Scientist: The target is a nucleotidyltransferase from Adonisia turfae: MGTAQSLSNTSEKKILTHKAVAASIQENLQSIQSFDVKSLELFGSVARNEATESSDLDFLVDFNSPATFDRYMDLKFFLENLFKCPIDLVTKRSLKPALQATVLKEAIRVA

The starting binder is: GRYVRVEEFEDYTYVEYEYRDENGRLRLRANAEFDKNGEVSIPIKYYAPLEEYREIMREFREVLKEFGLVPN

Backbone model:
Amino acid sequence: MGTAQSLSNTSEKKILTHKAVAASIQENLQSIQSFDVKSLELFGSVARNEATESSDLDFLVDFNSPATFDRYMDLKFFLENLFKCPIDLVTKRSLKPALQATVLKEAIRVA
Amino acid sequence: GRYVRVEEFEDYTYVEYEYRDENGRLRLRANAEFDKNGEVSIPIKYYAPLEEYREIMREFREVLKEFGLVPN
Repeated sequence: MGTAQSLSNTSEKKILTHKAVAASIQENLQSIQSFDVKSLELFGSVARNEATESSDLDFLVDFNSPATFDRYMDLKFFLENLFKCPIDLVTKRSLKPALQATVLKEAIRVA
Repeated sequence: GRYVRVEEFEDYTYVEYEYRDENGRLRLRANAEFDKNGEVSIPIKYYAPLEEYREIMREFREVLKEFGLVPN
């Protein structure tokens, strides 16, 4: 049940920390691995501890198999349901060269 | 009604999709890009009502299938 684009959660929105995100991913590792995930890294404002209530969660993913529409969307919706916020899911193959240094500098491996 | 725009470039295909029901209510707005191997090449963005996720994604997938962007 996907909820990410239906961002109606308003009055008690908490600001996620990278430690809380990592803990939730670890609690759900079996499900994450079922999507054939090789690695999952958190980057962006949450990784930098600069998140606000309106911040997306930014994940960099590498799959063991091709990042087909189905595999990509299944993981994206799982994460949106887990965290109840918008997920920006970027594959390593789609990471623009201009962003690589920044993302790699701040990325925190969570799975 | 559905709005679909598909643009083919040398290295990727871009899709814009919007679906509104008979009352004009927005059910899905999505954009996606696929490289020539059929892999997602940018973050997929979408807007959809919470309780309709599976049905909406099935409809979007059918559109992508019509354009050869996902397998049967």

Colleague: All structures here, and all verdicts on whether an edit helps binding, are computed rather than measured.

Scientist: What does V40L/A48K/Y53G do? The binder's strand residue V40 pairs backbones with target A67 and packs on Y72, loop residue A48 grazes Q5 and S6, and helix residue Y53 rests on F77.

Colleague: Predicted affinity is about the same, so the starting design stays. L40 adds target T68 and F69, and K48 reaches P86. G53 nearly loses F77, which binder R54 picks up. Gains and losses may cancel.

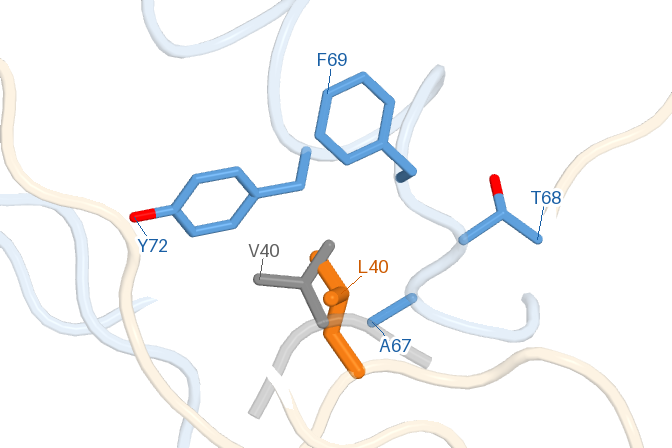
V40L beside target A67, T68, F69 and Y72, with the old side chain gray, the new orange and the target blue. Here and below, any dashes link polar atoms that lie close in one sampled model; the text counts only contacts that most of the models share.

Scientist: And G38L? This strand glycine only brushes target A67 and T68.

Colleague: The modelled interaction gets much stronger, making this the best design so far. L38 still hardly meets the target, though binder R54 gains F77. Contacts explain little here; leucine may steady the strand better than flexible glycine.

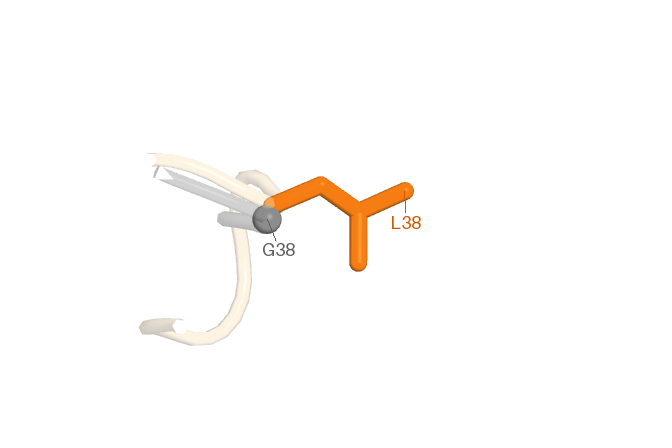
G38L, with no target residue close enough to draw.

Scientist: What about F34N/Y46F? On the binder's strands, F34 packs on target F69, while Y46 lies against K76 and hydrogen-bonds to E80.

Colleague: That is computed to be very unfavorable, with no reliable docking arrangement. It removes both an aromatic partner for F69 and the hydroxyl that bonds to E80; either could matter.

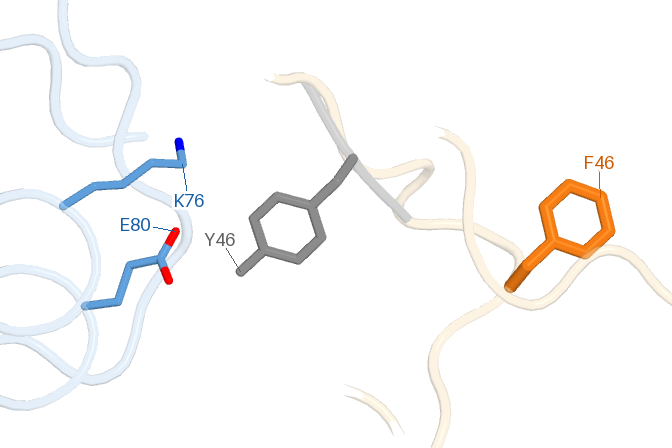
Y46F laid onto the earlier pose, with target K76 and E80.

Scientist: How does S41I fare? The serine, on a strand, just skims target S94.

Colleague: Predicted affinity is far lower. I41 packs on S94, and binder V40 and M57 gain F69, but V40 leaves Y72 and binder E39 loses its hydrogen bond to A67's backbone. In this setting, the branched side chain may shift the strand.

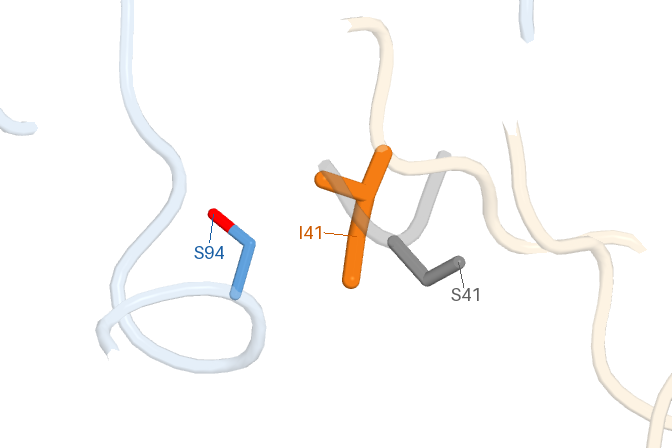
S41I with target S94.

Scientist: Take I44F/Y53W. Strand residue I44 contacts target F69, Y72 and M73, with a backbone hydrogen bond to Y72. Y53 sits on F77.

Colleague: This mutant is expected to be a much weaker binder. The pose moves: F44 touches Y72 and K76, while W53 covers K76, F77 and E80, hydrogen-bonding to the last. Binder E39 loses its bond to A67, and K45 its salt bridge to target D88. The two larger rings together may be too bulky.

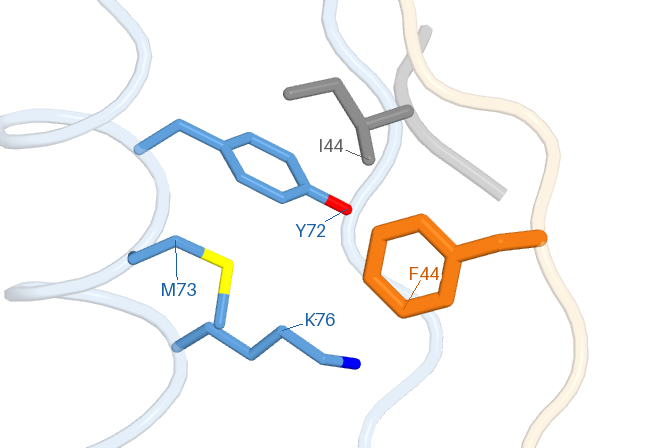
I44F with target Y72, M73 and K76, the old binder laid onto the new pose.

Scientist: What if Y53, against target F77, is edited alone, as Y53E?

Colleague: That is expected to reduce affinity. E53 still touches F77 but puts a negative charge near target E80, and binder Y46 loses its hydrogen bond there. Repulsion is the likely cause.

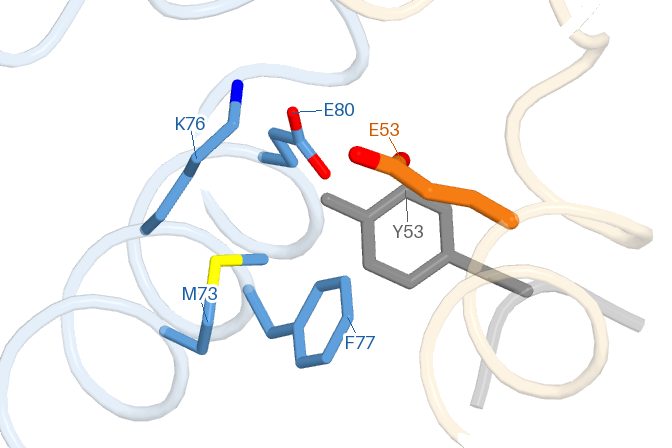
Y53E with target M73, K76, F77 and E80.

Scientist: And S41V, where serine skims target S94?

Colleague: The modelled interaction gets weaker. V41 hardly reaches S94, while the E39 bond to target A67 and the K45 bridge to target D88 disappear. Branching may again disturb the strand.

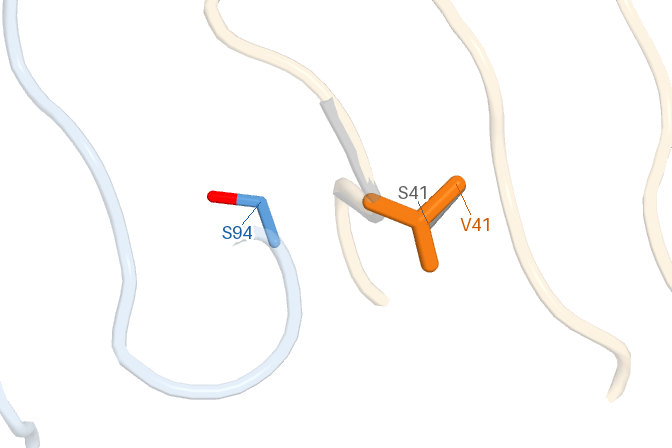
S41V with target S94.

Scientist: What happens with F34Y/F60L? Strand residue F34 and helix residue F60 both press on target F69.

Colleague: Predicted affinity falls sharply, and no dependable pose emerges. An added hydroxyl and a lost ring may spoil the greasy pocket around F69, though their effects can't be separated.

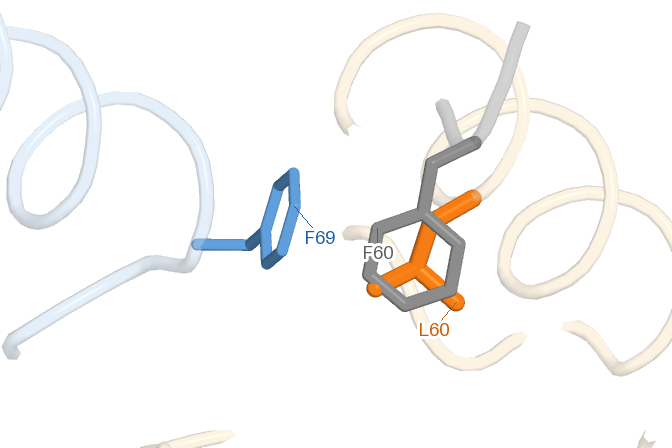
F60L with target F69.

Scientist: Consider E39H/R61K/P71F. Strand residue E39 touches target P66, hydrogen-bonds to A67's backbone and salt-bridges R93. Helix residue R61 packs on F69 and bridges D70. Loop residue P71 has no lasting contact.

Colleague: The combination is computed to be strongly unfavorable, leaving the binder's placement uncertain. Histidine lacks the negative charge for R93, and lysine is shorter than arginine, so both bridges may suffer.

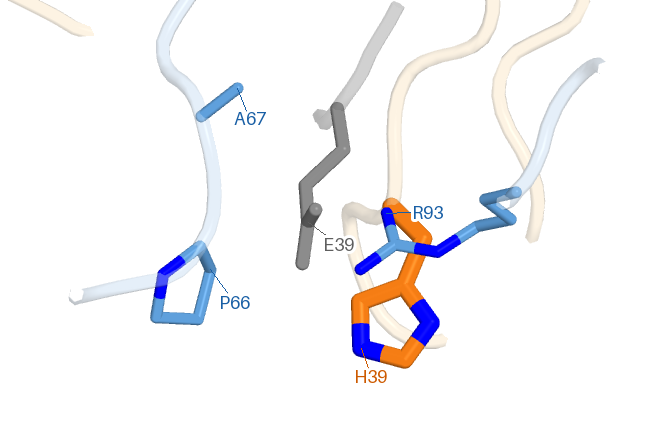
E39H with target P66, A67 and R93.

Scientist: How about N31E/Y47D? Neither N31, on a strand, nor Y47, in a loop, keeps contact with the target.

Colleague: Predicted affinity is higher, and this becomes the best design so far. The new residues stay off the target too, so the effect is presumably indirect. Binder V40 gains F69, and I42 gains F69 and Y72. I44 gives up F69 and its bond to Y72, and E39 its bond to A67.

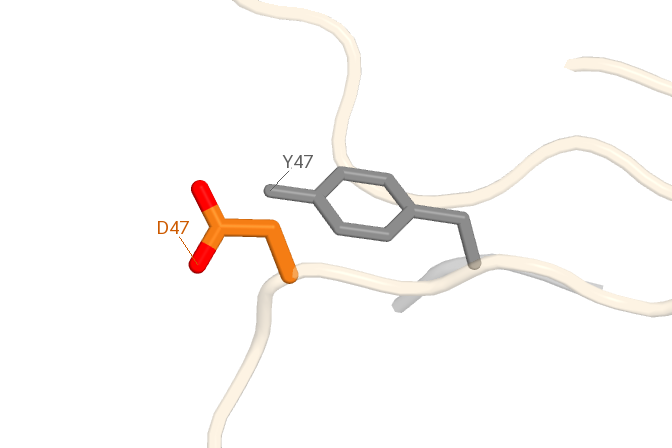
Y47D, the old binder laid onto the new pose, with no target residue close enough to draw.

Scientist: What of L38S/R61Y? L38 grazes target A67, T68 and F69, while R61 holds F69 and D70.

Colleague: The modelled interaction gets far weaker, with no convincing pose. Tyrosine cannot form a salt bridge with D70, and serine may undo whatever leucine gives the strand.

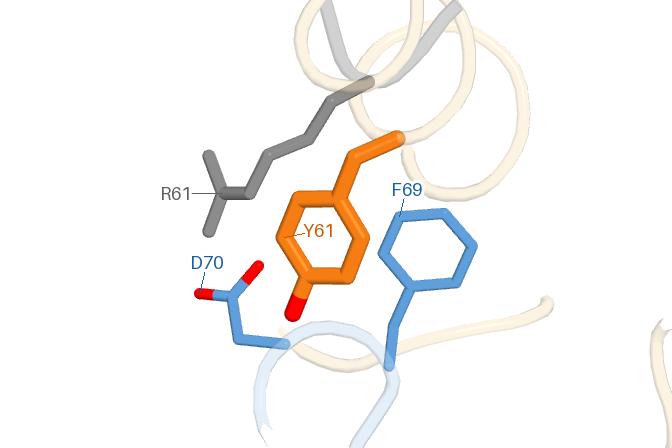
R61Y with target F69 and D70.

Scientist: And S41I/P43N/R54V? S41 skims target S94, P43 on the same strand has no stable contact, and helix residue R54 packs on F77.

Colleague: Together they are expected to enhance affinity, giving a new best design so far. I41 packs on S94, V54 keeps F77, N43 stays clear, and binder L50 gains target N81. Binder E39 loses A67 and V40 loses Y72. S41I alone was unfavorable earlier, so context seems to matter. Replacing proline might let the strand accommodate it, but no single edit can be credited.

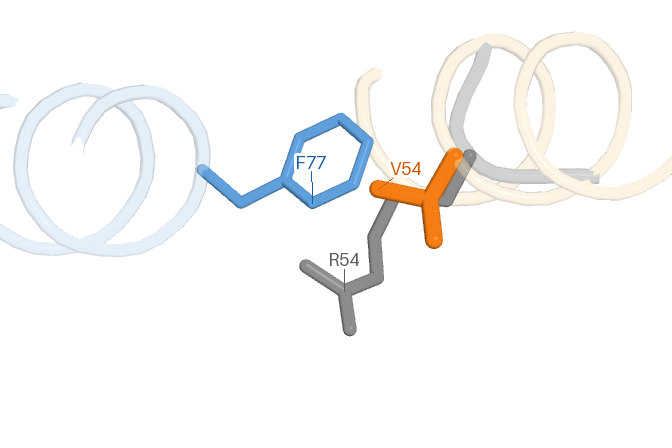
R54V with target F77.

Scientist: What does E39A/I44L do? E39 now touches target P66 and bridges R93, and I44 packs on M73 and K76.

Colleague: It is expected to reduce affinity greatly. L44 keeps the same partners. A39 touches F69 and takes over the backbone pairing with A67 from V40, while binder D35 also loses its bridge to R93. Slipped pairing and the lost bridges probably account for it.

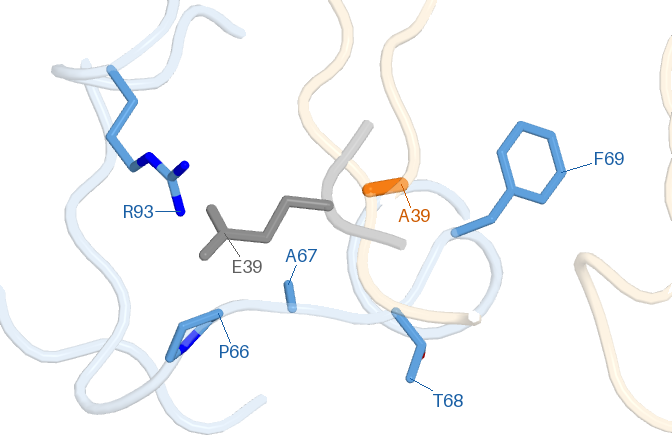
E39A with target P66, A67, T68, F69 and R93.

Scientist: And M57Y? This helix methionine spans target F69, M73 and F77.

Colleague: The mutant is expected to be a weaker binder. Y57 touches the same residues, but binder L50 and Y53 lose target E80, including Y53's hydrogen bond, as Y46 moves onto it. A rigid ring may fit less well than flexible methionine.

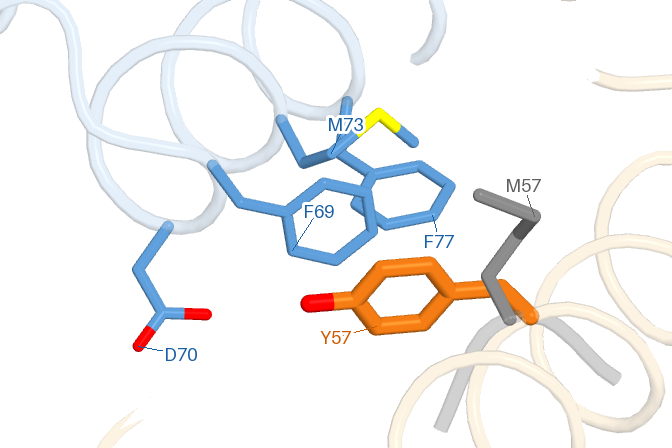
M57Y with target F69, D70, M73 and F77.

Scientist: How about I42F/Y46K? Strand residue I42 packs on target F69 and Y72, while Y46 now only brushes E80 and P86.

Colleague: Predicted affinity is much lower. F42 adds M73, but K46 scarcely reaches E80. Binder V40 loses F69, I44 loses K76, and Y53 loses its bond to E80. The larger ring may crowd its neighbours, though the lysine could share the blame.

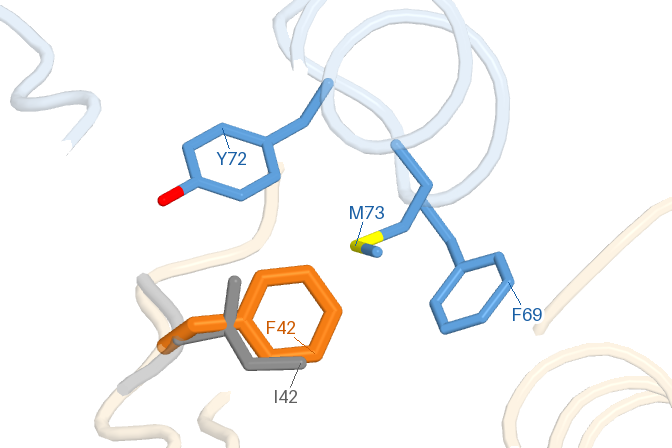
I42F with target F69, Y72 and M73.

Scientist: What about L38A, given that L38 only grazes target A67, T68 and F69?

Colleague: It is computed to be highly unfavorable, and the binder finds no trustworthy pose. Glycine and alanine both fare far worse than leucine here, suggesting that its bulk supports the binder's own structure.

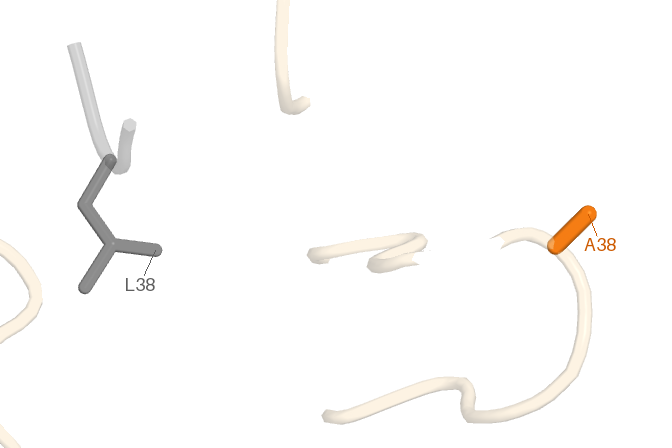
L38A laid onto the earlier pose, with no target residue close enough to draw.

Scientist: And V40L/R61N? V40 pairs backbones with target A67 and touches F69, while R61 packs on F69 and bridges D70.

Colleague: The modelled interaction gets much weaker, without a credible pose. V40L was tolerated in an earlier combination, so suspicion falls on the short, uncharged asparagine, although R61 is never edited alone.

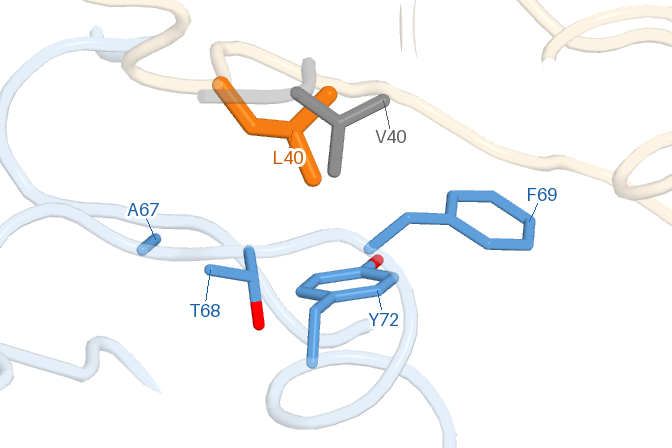
V40L with target A67, T68, F69 and Y72.

Scientist: Which design is best overall?

Colleague: The one carrying N31E/G38L/S41I/P43N/Y47D/R54V, with predicted affinity far above the start and a confidently modelled interface: GRYVRVEEFEDYTYVEYEYRDENGRLRLRAEAEFDKNLEVIINIKYDAPLEEYVEIMREFREVLKEFGLVPN

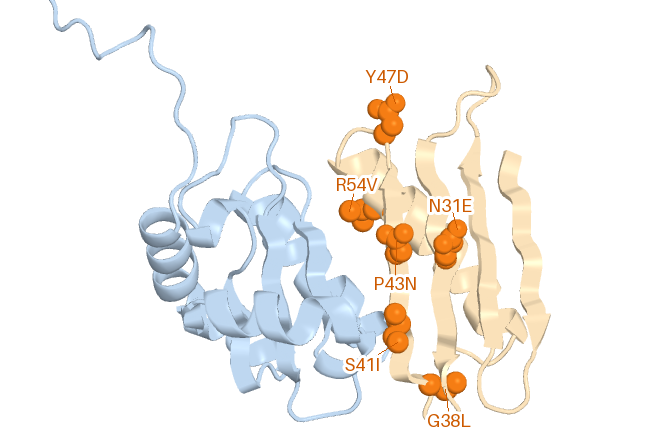
The final complex, with the target pale blue, the binder pale orange and the changed side chains as orange spheres.

Scientist: So what does this target want from a binder?

Colleague: The predictions favor a close hydrophobic fit around target F69, supplied by binder F34, V40, I42, M57, F60, L64 and V70. I42 and I44 extend it over Y72, M73 and K76, while Y53, V54 and M57 cover F77.

Around that patch, they favor V40's backbone pairing with target A67, acidic residues at binder 35 and 39 for R93, arginine at 61 for D70, and tyrosine at 53 for E80. Leucine is preferred at 38 despite its slight contact.

They argue against a small residue at 38, a negative charge at 53 and tyrosine at 57. Larger rings at 42 or 44 and replacements of E39 or R61 also look risky, though that evidence comes from combined edits.